# Shaping a nanobody against heat shock protein 15

Target, heat shock protein 15 from Pseudomonadota: MEERIRLDKWLWAARFFKTRQLAVEAIQGGKVHYKGQRVKPSRTVDIGAEVRITQGEVERVVIVKGLSKQRRPASEARLLYQETEESVRRREEMAEMRRMEAPRPGMRPTKRERRKIVRFKGKNMV

Starting nanobody: QVQLVESGGGLVQAGDSLRLSCAASGRTFDIPLMAWFRQAPGKEREFVAAINSDGDTTYYADSVRGRFTISKDNAKNTVNLRMNSLKSEDTAIYYCAASEIQVGGAELIGLLKYYWGQGTQVTVSS

Co-folded model of the target and the binder:
């Protein structure tokens, strides 16, 4: 029998969710699409498949690069997938737009606060 | 932990064939990826071939493609390397390796963390 890893387990092993139950809930809630489709948590994951994961307002599209039945340290878990270049760009664009559109609680921002809206040089999670 | 024991090494002449075997034992579970590496005197250890747990996906270094064949025995705990058309450049200590992560590309094979066997010497005389 080929190595069979359920989508819920793969998401947990890849560290997208802290627990398998959270991964199950995300799949059932429509926050995860596998090869462009909603699927059952038990769907067997293939290397090369596209997975779209939405966590809050953040969306990631990744290609499955590896499989693991265990939740390994983050440095090893990152070998299980590769976020697409398009997904990275979209996330960065959306993050930038959200910083510029952040609510102001009835007060004008100071000059110092406006300077902090300048595009940050942050880590890419991919 | 997994224990890996290589066998089948020896002294052969250029052009000969040789078959290496690797038996996995100890307190192990399904091993997603098994691989062979080799290390010639004065050189760094290099990837040779890898095979997934079900035996249907294989990877080869360019230097051995077409000459070497990795396979799993009918018994699930033994992995073999058939080496044909041996050259003096194939002289090395050959190591069996096991990873708890399966990956889908040869470029990722070198990034994995492995359990290692003790190695078996292959010497090819001209």

The target site comprises loop residues Met1 to Glu3, Ile47, Lys65 to Gln70 and Arg72, plus helical Glu76, Leu79 and Leu80. Initially, the binder's CDR1 loop meets target Lys69, CDR2 meets the N-terminus, and CDR3 pairs with the backbone of target Lys65 and Leu67 while reaching the helix. Numbering is sequential along each chain, without an antibody scheme.

All structures and outcomes here are computed, and none is confirmed by experiment. Each mutant carries substitutions in the binder and is compared with the baseline, the best design so far.

## 1. Positions 29 and 100

What happens with Phe29 to Asn and Glu100 to Tyr?

Result: The calculation is essentially indifferent, and the baseline stays. In CDR1, Asn29 loses a faint contact with target Gln70. In CDR3, Tyr100 replaces glancing contacts with packing against target Gln70 and Arg72 and a backbone hydrogen bond to Ser68. These added contacts bring no clear advantage.

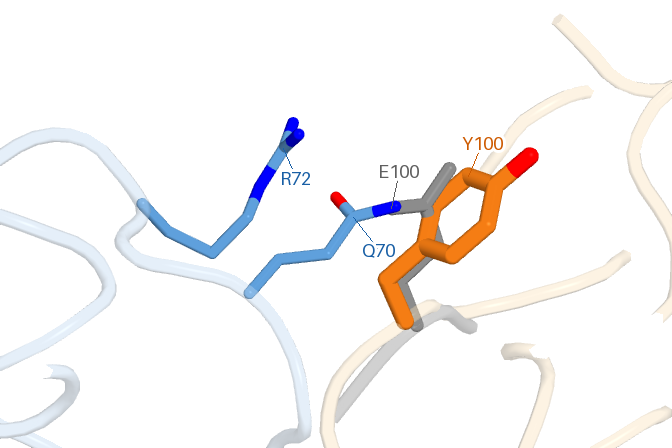
Glu100 to Tyr near target Gln70 and Arg72, with the old side chain gray, the new one orange and target residues blue. Each close-up shows one of several predicted models, with close polar atoms joined by dashes; the text follows the consensus of the predictions, so the two can differ.

## 2. Positions 54 and 111

How does Asp54 to Ala fare with Leu111 to Ser?

Result: This mutant is disfavored by the calculation. Asp54 in CDR2 hydrogen-bonds to the backbone of target Glu2 and Glu3, whereas alanine holds no lasting contact. Ser111 in CDR3 still meets target Leu79 but offers less nonpolar surface. Either loss could matter.

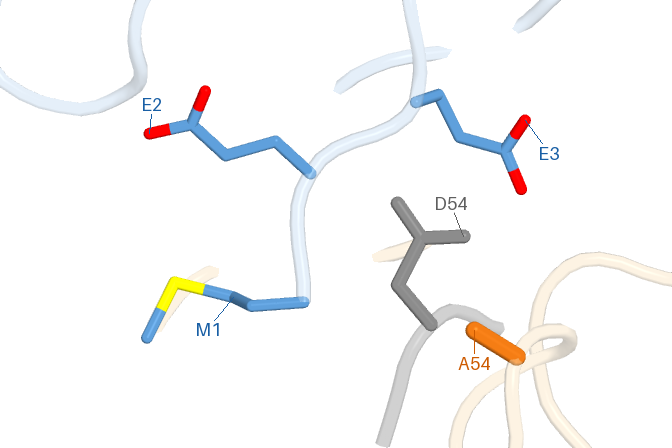
Asp54 to Ala beside target Met1, Glu2 and Glu3.

## 3. Positions 102 and 105

What follows from Gln102 to Phe and Gly105 to Glu, both in CDR3?

Result: The calculation favors the pair, which enters the baseline. Phe102 keeps the backbone hydrogen bond to target Leu67 and adds packing against Glu2 and Ile47. Glu105 forms a salt bridge with target Lys65, where glycine had no stable contact. Both nonpolar burial and charge pairing plausibly help.

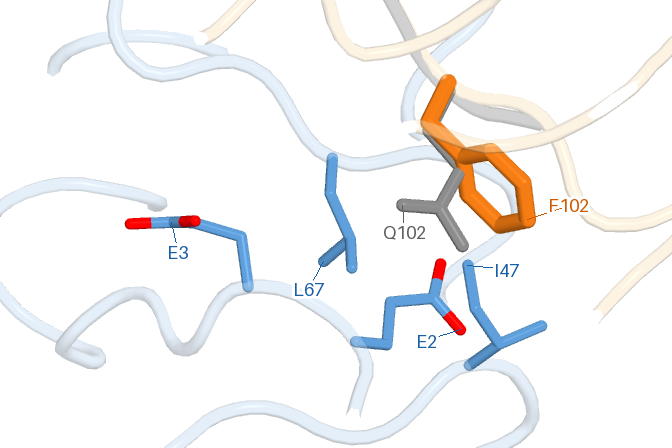
Gln102 to Phe among target Glu2, Glu3, Ile47 and Leu67.

## 4. Positions 57 and 112

What do Thr57 to Ile and Leu112 to Phe do?

Result: They are strongly disfavored by the calculation. In the baseline, Thr57 in CDR2 has no regular target partner, and Leu112 in CDR3 only grazes target Leu79. The mutant cannot be placed reliably on the target, so contacts offer no explanation.

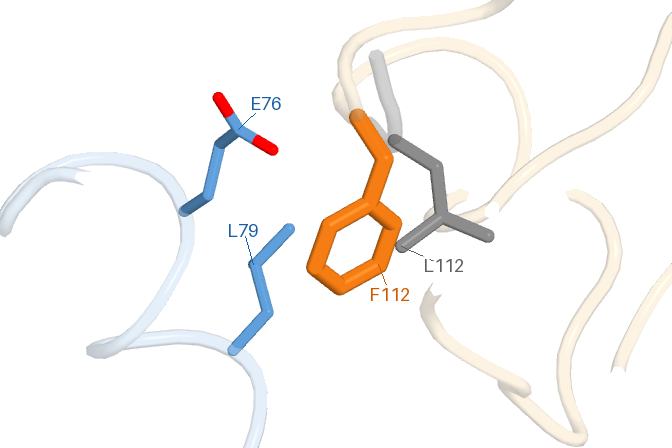
Leu112 to Phe, overlaid on the baseline pose, near target Glu76 and Leu79.

## 5. Positions 54 and 112

What if Leu112 to Phe comes with Asp54 to Ser?

Result: Again the calculation strongly disfavors the mutant, leaving its position uncertain. Serine removes a carboxylate that bonded to the backbone of target Met1 and Glu2. Phe112, shared with the previous mutant, is a suspect, although it is never tested alone.

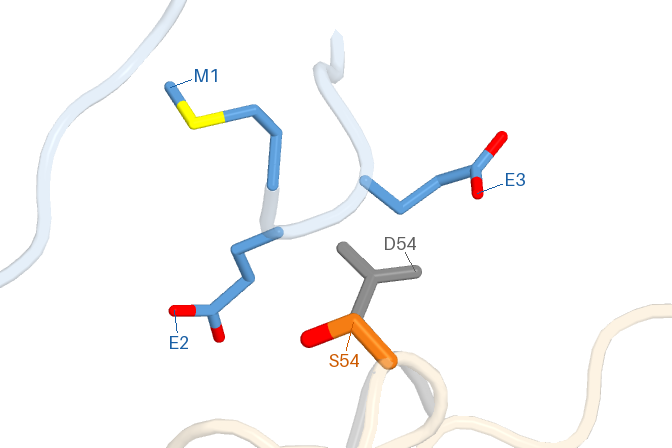
Asp54 to Ser, overlaid on the baseline pose, beside target Met1, Glu2 and Glu3.

## 6. Positions 101 and 113

How does CDR3 take Ile101 to Trp and Lys113 to Ser?

Result: The combination is heavily disfavored, and no dependable complex emerges. Baseline Ile101 rests against target Arg72 and Glu76, and binder Lys113 also meets Glu76. Tryptophan may be too bulky here, while serine gives up reach and a positive charge beside an acidic residue.

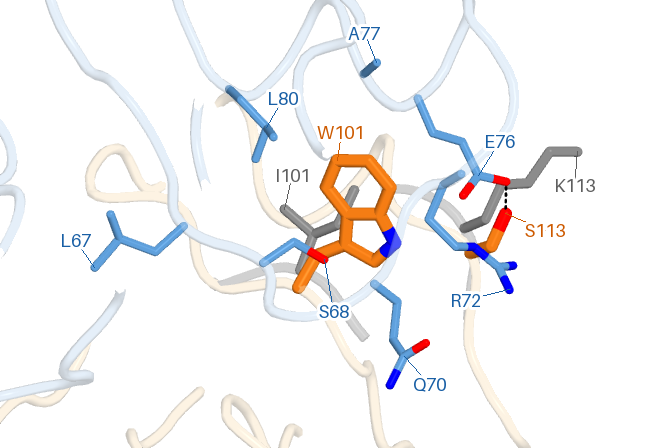
Ile101 to Trp and Lys113 to Ser, with target residues including Arg72, Glu76 and Leu80.

## 7. Positions 111 and 112

What comes of Leu111 to Ile with Leu112 to Arg?

Result: The calculation disfavors this by a wide margin. Both leucines lie by target Leu79, with binder Leu111 making the firmer contact. Altered branching or a new charge could disturb this nonpolar patch, but the mutant's placement is too uncertain to tell.

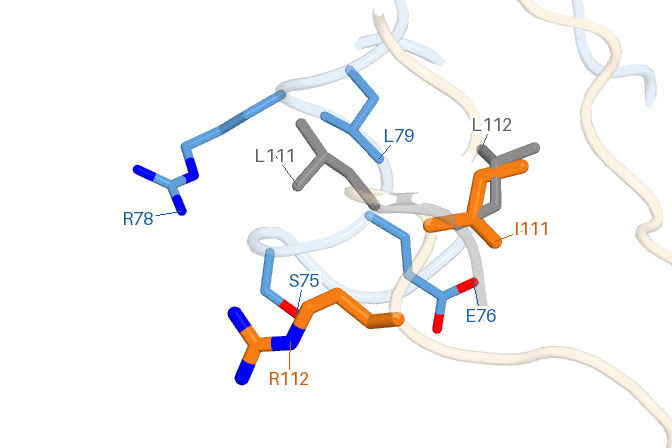
Leu111 to Ile and Leu112 to Arg, overlaid on the baseline pose, near target Ser75, Glu76, Arg78 and Leu79.

## 8. Positions 57 and 112

Where do Thr57 to His and Leu112 to Met lead?

Result: The mutant is disfavored by the calculation. Met112 packs more fully against target Leu79 than leucine does, and His57 newly brushes target Met1. However, binder Asp54 loses its packing and hydrogen bond with Met1, which may outweigh those gains.

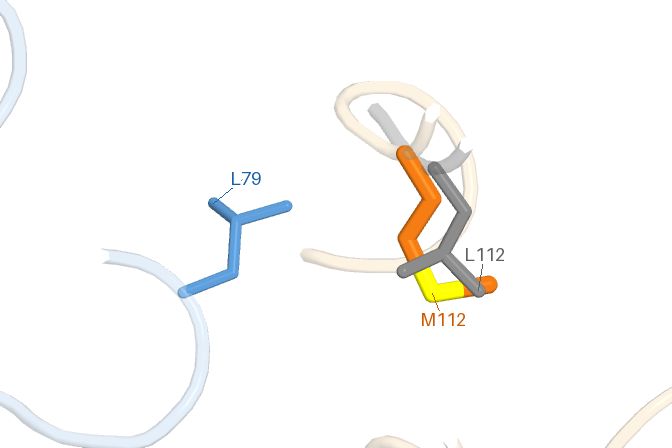
Leu112 to Met beside target Leu79.

## 9. Positions 102 and 108

What is the effect of Phe102 to Leu and Leu108 to Ile?

Result: These CDR3 substitutions are strongly disfavored. Leu102 retains the backbone bond to target Leu67 but meets Glu3 instead of Glu2 and Ile47. Ile108 settles against target Lys65, where leucine lightly touched both Lys65 and Leu79. Losing the ring's nonpolar contact with Ile47 is one plausible cost.

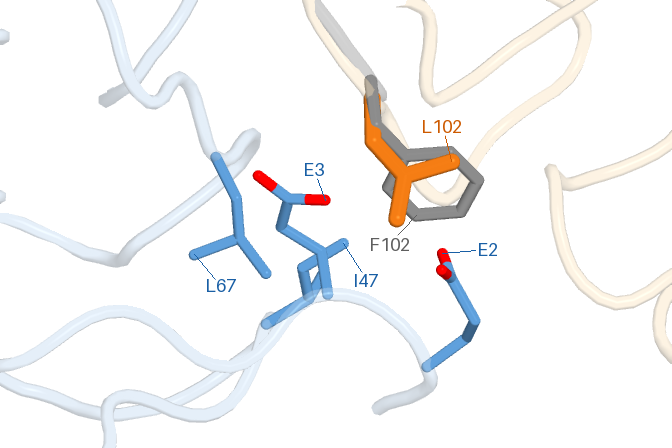
Phe102 to Leu among target Glu2, Glu3, Ile47 and Leu67.

## 10. Positions 102 and 105

How do Phe102 to Val and Glu105 to Gly compare with the baseline?

Result: The calculation disfavors them. Val102 keeps the backbone bond and packs against target Leu67, but no longer reaches Glu2 or Ile47. Gly105 gives up both packing and the salt bridge with target Lys65. The two effects cannot be separated.

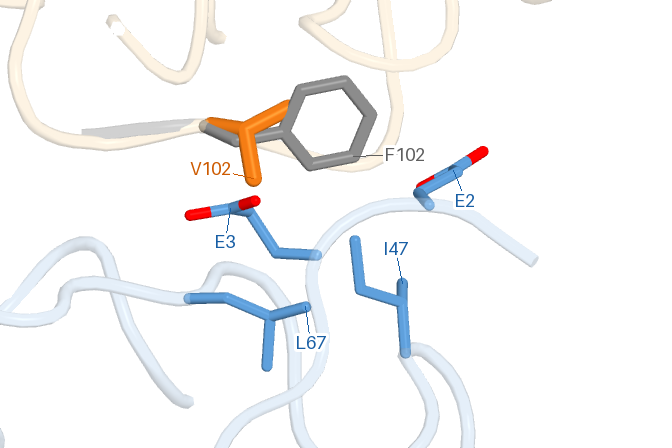
Phe102 to Val among target Glu2, Glu3, Ile47 and Leu67.

## 11. Positions 54 and 112

What about Asp54 to Glu with Leu112 to Ala?

Result: This pair is sharply disfavored by the calculation. Glu54 preserves the charge but loses the hold on target Met1 and Glu2, suggesting that geometry matters there. Ala112 still skims target Leu79, while neighboring binder Leu111 stops packing against it.

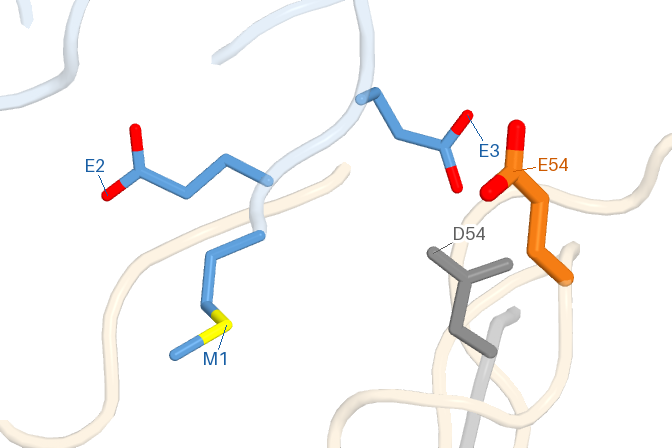
Asp54 to Glu beside target Met1, Glu2 and Glu3.

## 12. Positions 105 and 106

What happens when CDR3 receives Glu105 to Pro and Ala106 to Glu?

Result: Favored by the calculation, this mutant becomes the baseline. Pro105 stays against target Lys65 without the salt bridge, and position 106 has no persistent contact before or after. The contacts do not explain the gain, though proline may stiffen the loop in a suitable shape.

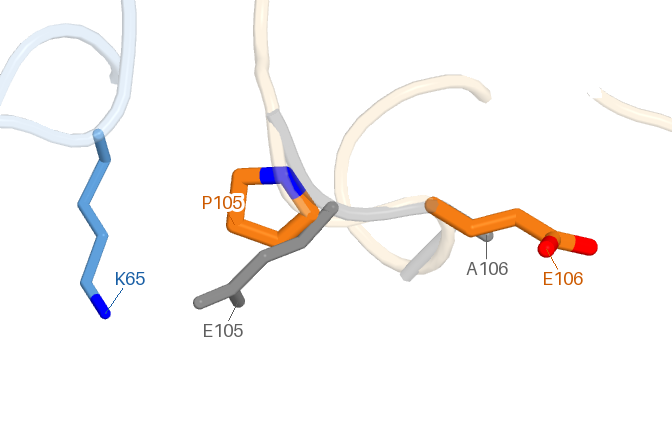
Glu105 to Pro and Ala106 to Glu near target Lys65.

## 13. Positions 54 and 113

How does the design respond to Asp54 to His and Lys113 to His?

Result: The calculation strongly disfavors the change. His54 removes a like-charge pairing with target Glu2 but only grazes Met1 and Glu3. His113 leaves target Glu76 for a faint contact with Leu79. The binder shifts, gaining CDR2 hydrogen bonds while CDR3 loses its backbone bond to target Lys65 and packing against Lys65 and Arg72, apparently a poor trade.

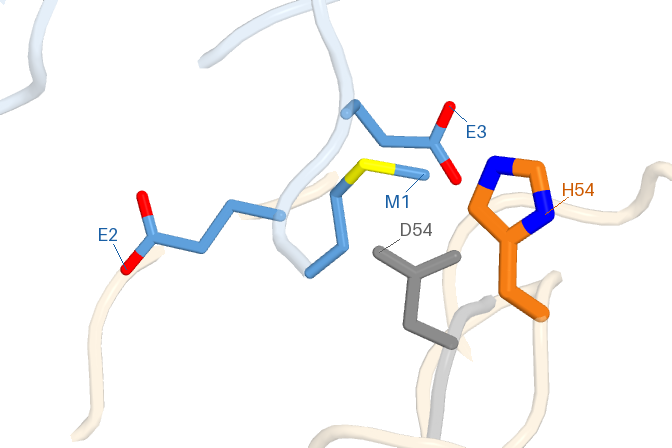
Asp54 to His beside target Met1, Glu2 and Glu3.

## 14. Positions 27 and 112

What do Arg27 to Tyr in CDR1 and Leu112 to Ser bring?

Result: They are heavily disfavored by the calculation. Their positions lose only light contacts, with target Gln70 and Leu79 respectively. Elsewhere, CDR2 gains hydrogen bonds, but CDR3 loses packing against target Arg72 and Lys65. Binder Leu112 may therefore help support the shape of CDR3.

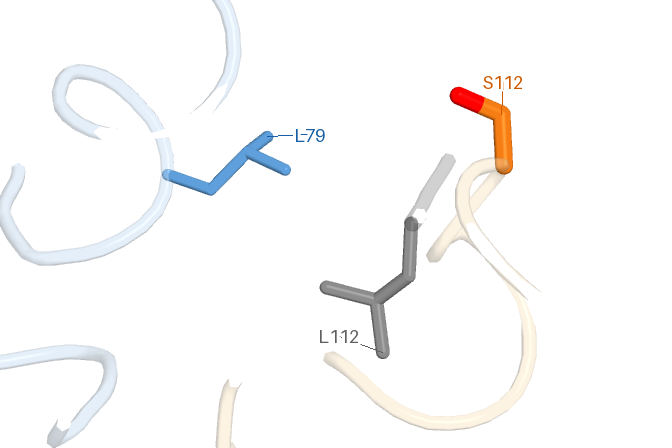
Leu112 to Ser near target Leu79.

## 15. Positions 30 and 103

How does Asp30 to Thr fare alongside Val103 to Phe?

Result: The mutant is strongly disfavored, with no trustworthy placement on the target. Threonine cannot reproduce the salt bridge from Asp30 in CDR1 to target Lys69. Val103 in CDR3 lightly touches target Lys65, Gly66 and Leu79, and a ring there might crowd the adjacent backbone pairing.

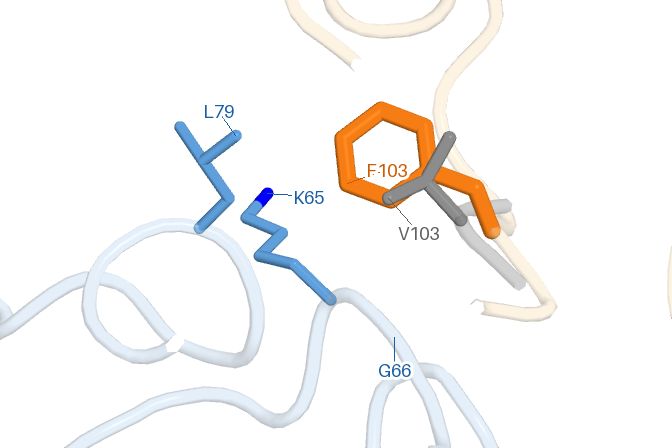
Val103 to Phe near target Lys65, Gly66 and Leu79.

## 16. Positions 32 and 54

What follows from Pro32 to Leu and Asp54 to Gly?

Result: The calculation favors this mutant, and both substitutions carry forward. Where proline had no lasting contact, Leu32 in CDR1 lies against target Leu67, Ser68 and Lys69. Binder Phe29 and Asp30 gain hydrogen bonds to target Lys69 and Gln70, respectively. Gly54 removes the negative charge near target Glu2 and bonds through its backbone to Glu3. Broader packing and reduced repulsion may both contribute.

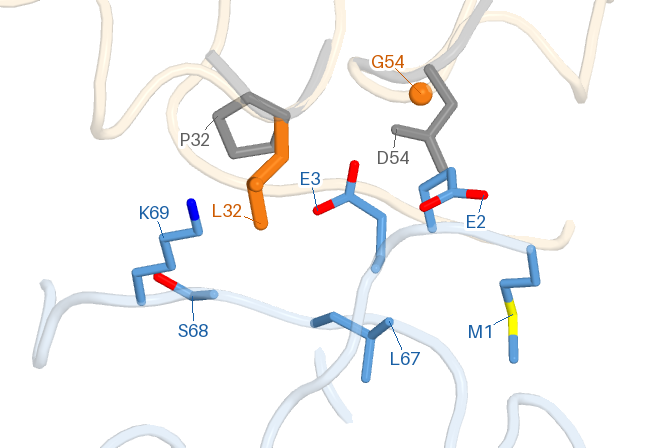
Pro32 to Leu and Asp54 to Gly with target Met1 to Glu3 and Leu67 to Lys69.

## 17. Positions 104 and 108

What is the effect of Gly104 to Leu with Leu108 to Val?

Result: This CDR3 pair is strongly disfavored by the calculation. Leu104 keeps the backbone bond to target Lys65 and adds contact with Ile47. Val108 trades light touches on target Lys65 and Leu79 for packing against Leu79, while binder Pro105 slips off Lys65. These contacts hardly explain so large a penalty; the loop may need glycine's backbone freedom.

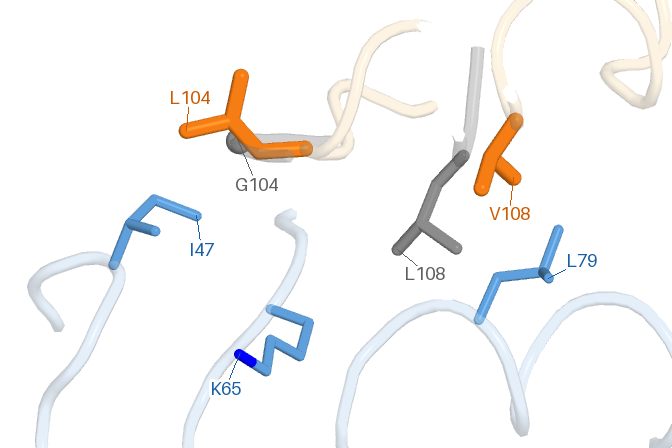
Gly104 to Leu and Leu108 to Val near target Ile47, Lys65 and Leu79.

## The resulting design

Mutant 16 is the best overall: QVQLVESGGGLVQAGDSLRLSCAASGRTFDILLMAWFRQAPGKEREFVAAINSGGDTTYYADSVRGRFTISKDNAKNTVNLRMNSLKSEDTAIYYCAASEIFVGPEELIGLLKYYWGQGTQVTVSS

It carries Pro32 to Leu, Asp54 to Gly, Gln102 to Phe, Gly105 to Pro and Ala106 to Glu. The calculation strongly favors it over the starting nanobody, and its interface is predicted with confidence.

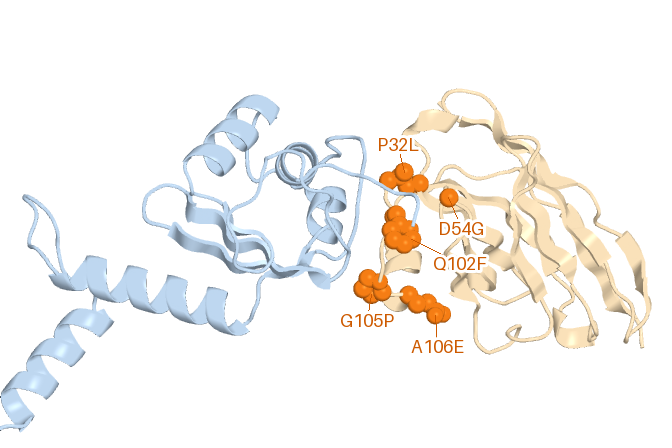
The final complex, with the target pale blue, the binder pale orange and side chains that differ from the start as orange spheres.

## What this target wants

The predictions favor a CDR3 that pairs backbone to backbone with the target, through binder Phe102 to target Leu67 and binder Gly104 to target Lys65. The preferred design has an aromatic ring at 102 reaching target Ile47 and a proline at 105 against Lys65, where a salt bridge appears dispensable. Toward the helix, it keeps aliphatic Ile101 and Leu111 against target Leu80 and Leu79, acidic Glu100 by target Arg72, and basic Lys113 by target Glu76.

In the other loops, the predictions favor nonpolar Leu32 along target Leu67 to Lys69 together with glycine at 54 beside the acidic N-terminus. Binder Phe29, Asp30, Ser53 and Asp56 supply surrounding hydrogen bonds.

They disfavor every mutant that replaces binder Leu112, despite its slight target contact. They also disfavor those with smaller aliphatic residues at 102, added bulk at 101, 103 or 104, beta-branching at 108, or Ala, Ser, Glu or His at 54. Because all substitutions come in pairs, each preference at a single position remains an inference.